# Fitting a nanobody around a tryptophan loop

A tryptophan in a loop, flanked by serine and glycine, was the most distinctive residue of this site on a glyoxalase/fosfomycin resistance/dioxygenase domain-containing protein from Pseudomonadota.

Target sequence: MDQILAIRPFVPAKDFDASKRFYRALGFTLTHEDESIAILKLGSFSFILQNFYAKEFAENCMIQLLVRDVDSWWQKTKPGELVEQFSVNAPREPALQSWGMKVGFIFDPSGVLWHVAEVPF

Starting nanobody (VHH): QVQLVEYGGGSVQAGGYLRLSCVASGSISSINAYGWYRQAPGKERELVASILRDGKTVYADSVKGRFTISRDNAKNTVYLQMNSLKPEDTAVYYCAASTPHSPDPDYWGQGTQVTVSS

Structure prediction before any mutation:
Amino acid sequence: MDQILAIRPFVPAKDFDASKRFYRALGFTLTHEDESIAILKLGSFSFILQNFYAKEFAENCMIQLLVRDVDSWWQKTKPGELVEQFSVNAPREPALQSWGMKVGFIFDPSGVLWHVAEVPF
Amino acid sequence: QVQLVEYGGGSVQAGGYLRLSCVASGSISSINAYGWYRQAPGKERELVASILRDGKTVYADSVKGRFTISRDNAKNTVYLQMNSLKPEDTAVYYCAASTPHSPDPDYWGQGTQVTVSS
Repeated sequence: MDQILAIRPFVPAKDFDASKRFYRALGFTLTHEDESIAILKLGSFSFILQNFYAKEFAENCMIQLLVRDVDSWWQKTKPGELVEQFSVNAPREPALQSWGMKVGFIFDPSGVLWHVAEVPF
Repeated sequence: QVQLVEYGGGSVQAGGYLRLSCVASGSISSINAYGWYRQAPGKERELVASILRDGKTVYADSVKGRFTISRDNAKNTVYLQMNSLKPEDTAVYYCAASTPHSPDPDYWGQGTQVTVSS
């Protein structure tokens, strides 16, 4: 029996409320919050959004989200529609990367970079 | 600072072949991957092939079996052998070099035109 229940990274937020709204718009569910943290869940996976910001931490924080079909996920999620609403850097459409994965890139409001990478069945 | 210079572009009939070369110079020790990208008019730039430091190669489905990427470390040169060329392969071809942490290649060449006539 595996004793490990989860690994949850801490993710910084420059504007905590804006980041919460951003991740909910991406399809995450907010399952717990207080003034210092929010737990954001997608399926069985989660991370902890911190009401804490350091530029070098946020802009060097990268998270890989593995999906079975990145084009389908992208079409459903429509991350390009969040650009004006949240003043984020424009996402990069899924494309074959030099390391062999098909990856789309999403920036959050604090400069955190998400790699949405495809691992087909 | 890395400089990349492409050679070998040109015009060829469908079914023909071309070999592109990319000579890298400068601070190349940090480069994890070299790649060939192409851009046809009105289309987005796309990866054609890449070769990683460990020798692993990656190919776009549209070129598998027809194109081969290789490198000569002694000459700091990356090659793209393009066989069985089709009009759909017509594009400007760019050499690019990547470090491990960037979502985009860090360095780009000027590009070389490849034109395939029917």

All structures and binding outcomes here were computed predictions, not measurements. Residues are numbered sequentially along each chain, not by an antibody scheme.

At the start, the binder's framework Leu47 lay against target Leu96. In CDR2, Ser50 hydrogen-bonded to the backbone of target Ser98, next to Trp99, and Val58 rested on target Leu96 and Gly100. In CDR3, Pro103 met target Phe105, and Asp104 formed a salt bridge with target Arg92. Each mutant was compared with the parent, the best design up to that point.

## S98Q

The CDR3 swap S98Q left the ranking about level, and the parent stayed. The binder's serine had only grazed target Ser98, which shares its number. Glutamine reached it with a hydrogen bond, which may have done little more than replace bonds to water.

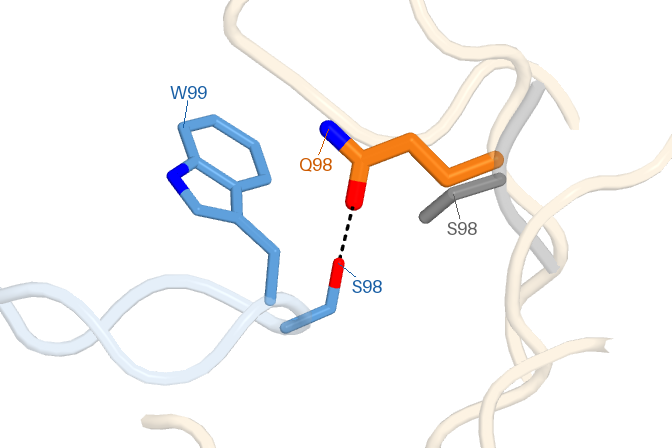
S98Q beside target Ser98 and Trp99, with the old side chain gray, the new one orange and target residues blue. Throughout, dashed lines are the polar contacts of just the one model drawn; the text goes by what most predictions agree on, which may be fewer bonds.

## S98L

The S98L mutant ranked higher and became the parent. Leucine, like serine, only brushed target Ser98, but binder His101 now lay against target Trp99. The nonpolar side chain may have helped indirectly, by settling CDR3 beside the tryptophan.

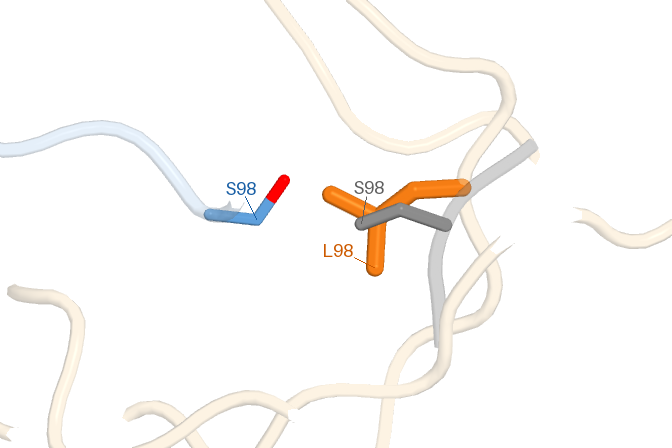
S98L beside target Ser98.

## V58W

With V58W in CDR2, the modelled interaction got much weaker. Valine had nestled against target Leu96, Trp99 and Gly100, whereas the mutant could not be placed reliably. The large indole probably did not fit that space.

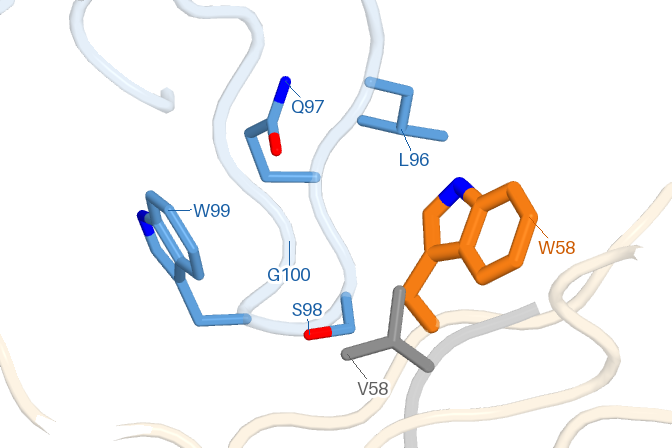
V58W with the target stretch from Leu96 to Gly100.

## K56D

K56D, also in CDR2, ranked lower. Lysine had made no lasting contact with the target, yet aspartate left the pose uncertain. The charge reversal may have mattered, but the contacts offered no explanation.

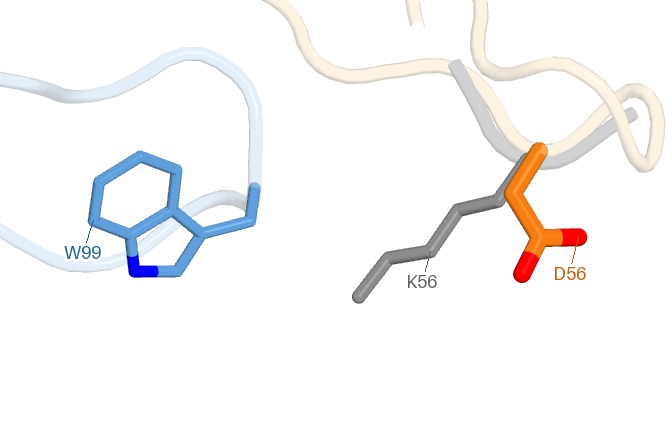
K56D with target Trp99.

## H101Y

The CDR3 swap H101Y strengthened the modelled interaction and was kept. Histidine had both pressed against target Trp99 and hydrogen-bonded to it. Tyrosine gave up that bond but retained the packing and the backbone hydrogen bond to target His115. A larger aromatic face apparently suited the indole better than the polar contact did.

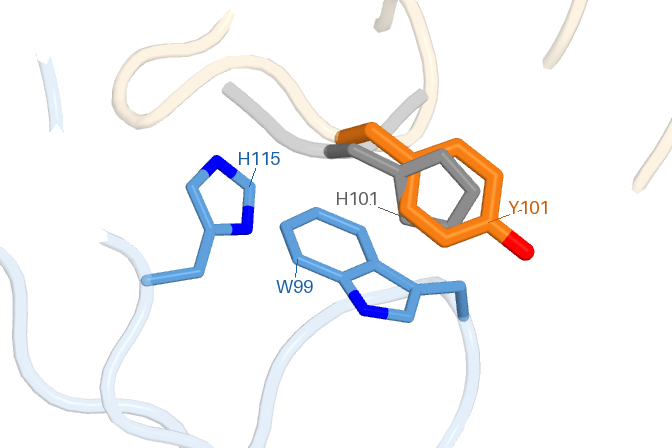
H101Y with target Trp99 and His115.

## P103H

P103H, further along CDR3, ranked worse. Histidine preserved proline's contacts with target Phe105 and Leu113, and its backbone added a hydrogen bond to target Arg92. The contacts alone did not explain the drop, but proline restricts the backbone and may have held the loop in a useful shape.

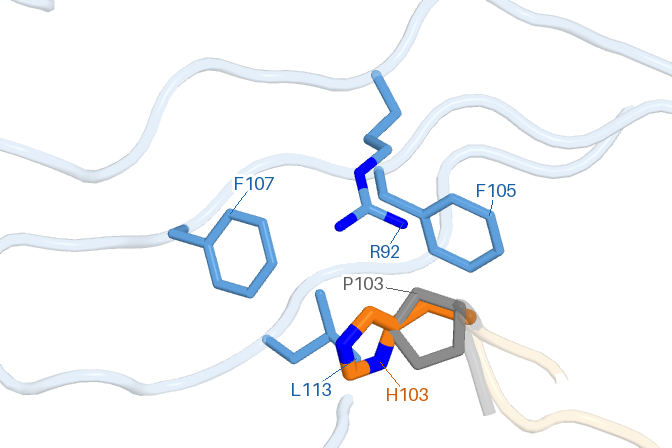
P103H with target Arg92, Phe105, Phe107 and Leu113.

## D104M

The D104M mutant was less likely to bind, by the model. Aspartate in CDR3 had paired with the positive charge of target Arg92, which neutral methionine merely skimmed. A new backbone hydrogen bond from binder Pro103 to that arginine apparently could not replace the salt bridge.

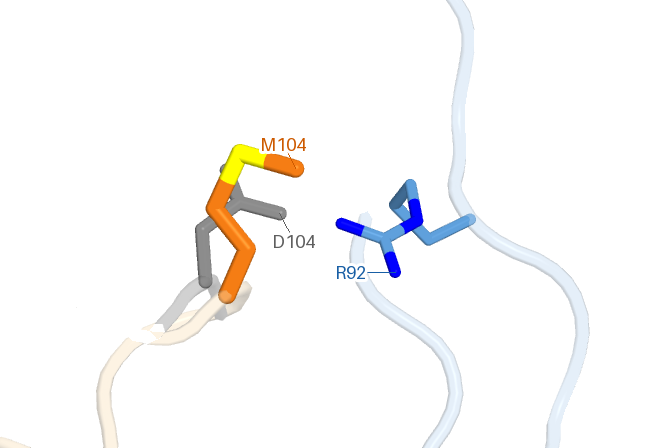
D104M beside target Arg92.

## V58P

V58P ranked far lower than the parent. Valine had touched target Leu96, Ser98, Trp99 and Gly100, and proline held on to Gly100 alone. Although similar in size, proline lacks a backbone NH and may have distorted this part of CDR2.

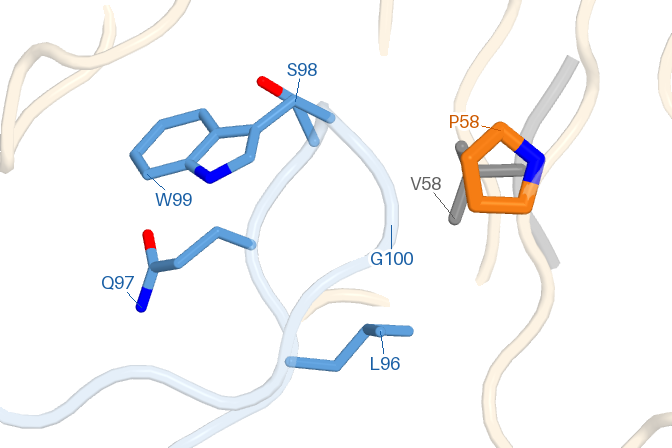
V58P with target residues Leu96 through Gly100.

## Y59H, L98F and Y101K

Combining Y59H in CDR2 with L98F and Y101K in CDR3 greatly weakened the modelled interaction, and no dependable pose emerged. In the parent, Tyr59 and Leu98 had lightly touched target Leu96 and Ser98, respectively, while Tyr101 engaged target Trp99 and His115. Losing the ring at 101 was a plausible cause, but the swaps could not be separated.

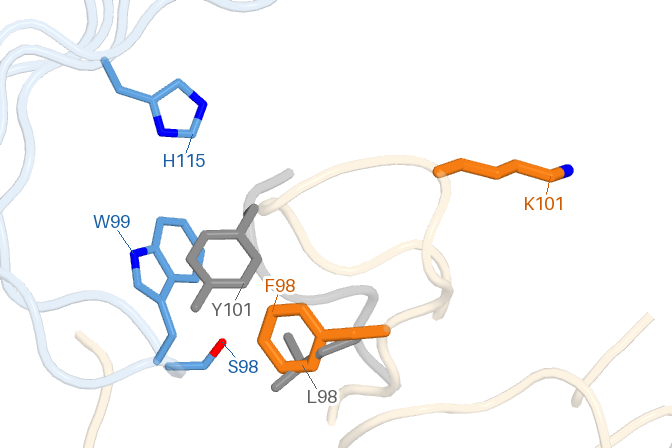
Y101K and L98F laid onto the parent's pose, with target Ser98, Trp99 and His115.

## L52Y

The CDR2 swap L52Y made binding far less likely, by the model. Leucine had sat just within reach of target Ser98, and with tyrosine the complex became uncertain. Light contact need not mean spare room, and the longer, rigid side chain may have crowded the target loop.

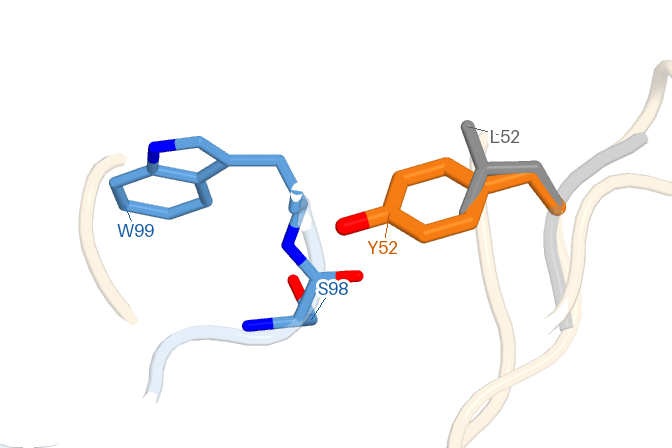
L52Y laid onto the parent's pose, with target Ser98 and Trp99.

## S50R, Y59W and P100V

A mutant carrying S50R and Y59W in CDR2 and P100V in CDR3 ranked far worse, with no trustworthy placement. Binder Ser50 had hydrogen-bonded to the target Ser98 backbone, whereas Tyr59 and Pro100 had made only glancing contacts. Arginine may have been too long for serine's place, though no swap could be blamed individually.

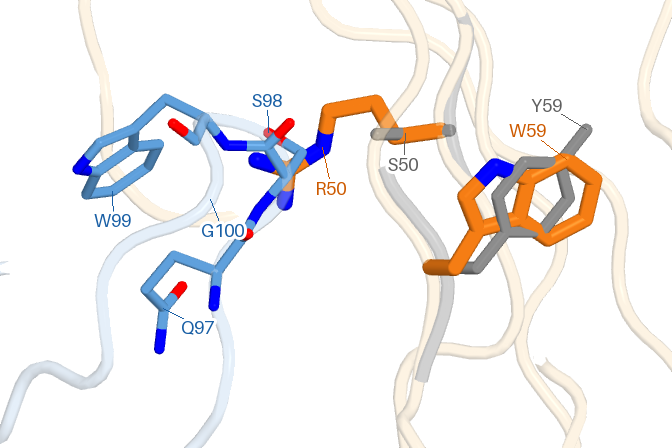
S50R and Y59W laid onto the parent's pose, with target Gln97 through Gly100.

## V58L

V58L ranked far lower. Valine's contacts with target Leu96 and Ser98 through Gly100 gave way to an unreliable pose, although leucine is just one carbon larger. Together with the tryptophan and proline results, this suggested that the position depended on valine's short, beta-branched shape as well as its nonpolar character.

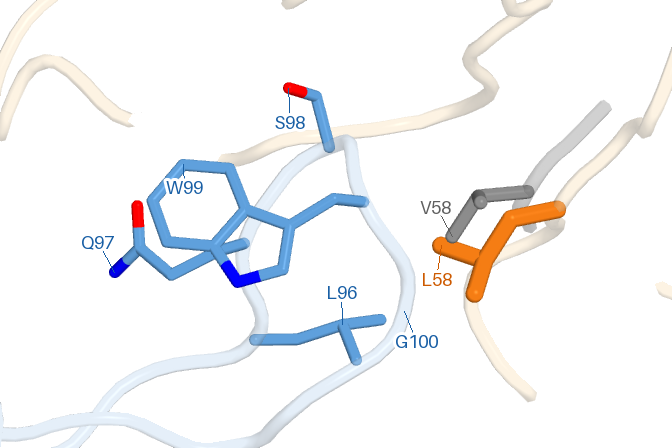
V58L with the target segment from Leu96 to Gly100.

## S102R

With S102R in CDR3, the modelled interaction got stronger, and this mutant became the parent. Serine had brushed target Trp99 and Phe105. Arginine made light contact with target Glu59, Asn60, Met62 and Trp99, while binder Pro100 settled against Trp99. Attraction to the acidic Glu59 may have helped, although no salt bridge appeared.

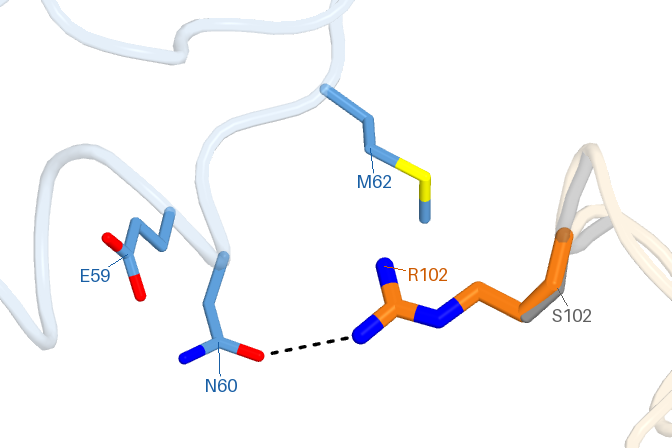
S102R with target Glu59, Asn60 and Met62.

## D54S

D54S in CDR2 ranked about the same and was not kept. Neither side chain consistently reached the target. Binder Val58 lost its contact with target Trp99, at no evident cost.

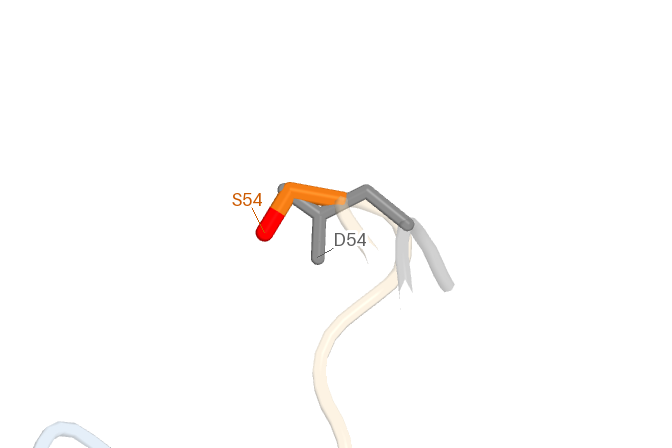
D54S, with no target residue near enough to draw.

## Y59S

The modelled interaction was essentially unchanged by Y59S, so the parent stood. Tyrosine and serine each only grazed target Leu96, suggesting that this CDR2 ring contributed little. Binder Pro100 also ceased to rest on target Trp99.

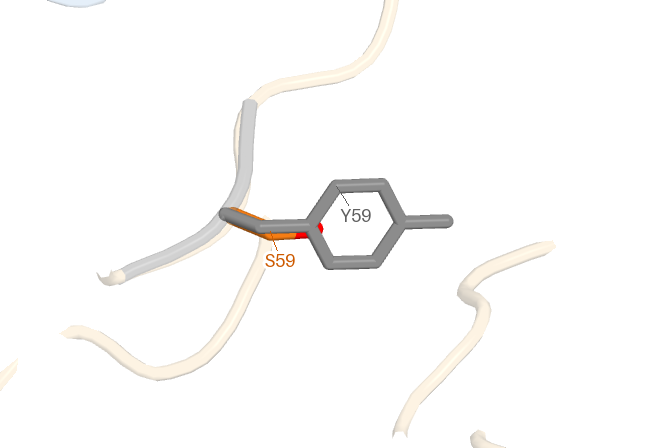
Y59S, with no target residue close enough to show.

## S50Q

S50Q made the nanobody much less likely to bind, by the model. Serine's packing and hydrogen bond at target Ser98 vanished, and glutamine found no steady partner. The pose shifted, taking binder Leu47 off target Leu96 and Gln97, and Val58 off Leu96. Binder Arg102 gained a hydrogen bond to the target Glu59 backbone and Pro103 met target Arg92, but these did not compensate. Close approach to the loop probably required a small residue at 50.

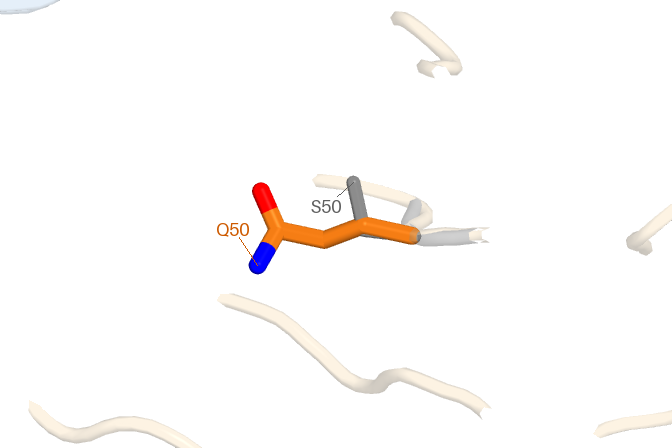
S50Q with the parent laid onto the new pose and no target residue near enough to draw.

## P103N

The P103N mutant ranked lower. Asparagine touched target Phe105 and Leu113 just as proline had, so no lost contact accounted for the result. As with histidine, the inference was that proline's rigid, nonpolar ring suited this hydrophobic patch better.

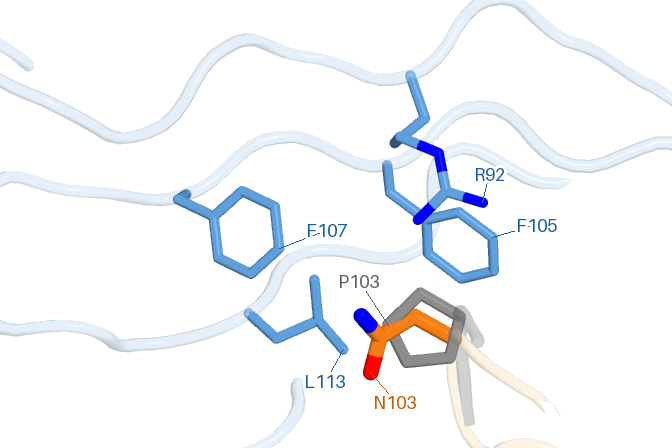
P103N with target Arg92, Phe105, Phe107 and Leu113.

## N32F, R53S and P100T

Together, N32F in CDR1, R53S in CDR2 and P100T in CDR3 ranked better and were kept. Phenylalanine lightly touched target Trp99, where asparagine had made no steady contact. Position 53 remained unengaged, and threonine gave up proline's packing on Trp99.

Elsewhere, binder Leu52 and Leu98 closed onto target Trp99, and Arg102 hydrogen-bonded to the target Glu59 backbone. Binder Val58 left Trp99, and Pro103 left target Leu113. Better nonpolar enclosure of the indole may explain the gain, but no single swap could be credited.

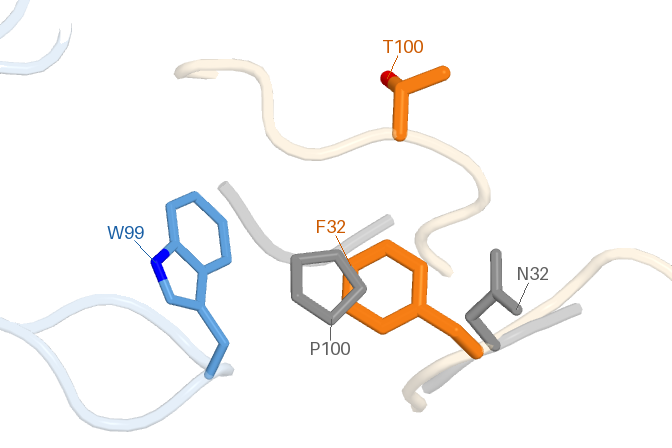
P100T and N32F near target Trp99, with the parent laid onto the new pose.

## The final design and what the target favored

This last mutant was the best overall, carrying N32F, R53S, S98L, P100T, H101Y and S102R. It ranked far higher than the start, and its interface was predicted with confidence.

Final sequence: QVQLVEYGGGSVQAGGYLRLSCVASGSISSIFAYGWYRQAPGKERELVASILSDGKTVYADSVKGRFTISRDNAKNTVYLQMNSLKPEDTAVYYCAALTTYRPDPDYWGQGTQVTVSS

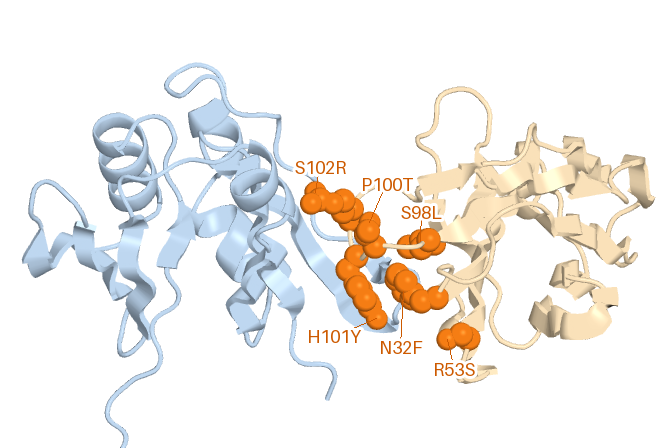
The whole final complex, with the target pale blue, the binder pale orange and the side chains changed from the start as orange spheres.

The predictions favored nonpolar and aromatic side chains around target Trp99, supplied by binder Leu52, Leu98 and Tyr101. Beside these, they favored a close fit: Leu47 along target Leu96 to Ser98, a small Ser50 bonded to the target Ser98 backbone, and a compact Val58 on target Leu96 and Gly100. In the rest of CDR3, they preferred a long, basic Arg102 reaching target Glu59 and Leu113, a rigid Pro103 against target Arg92 and Phe105, and an acidic Asp104 paired with Arg92.

By the model, the changes to avoid were larger side chains at binder positions 50, 52 and 58, proline at 58, aspartate at 56, polar replacements for Pro103 and loss of the charge at 104. Positions 54 and 59 tolerated serine. An added hydrogen bond was not by itself enough to raise the ranking, and the fit around the tryptophan loop appeared to matter more.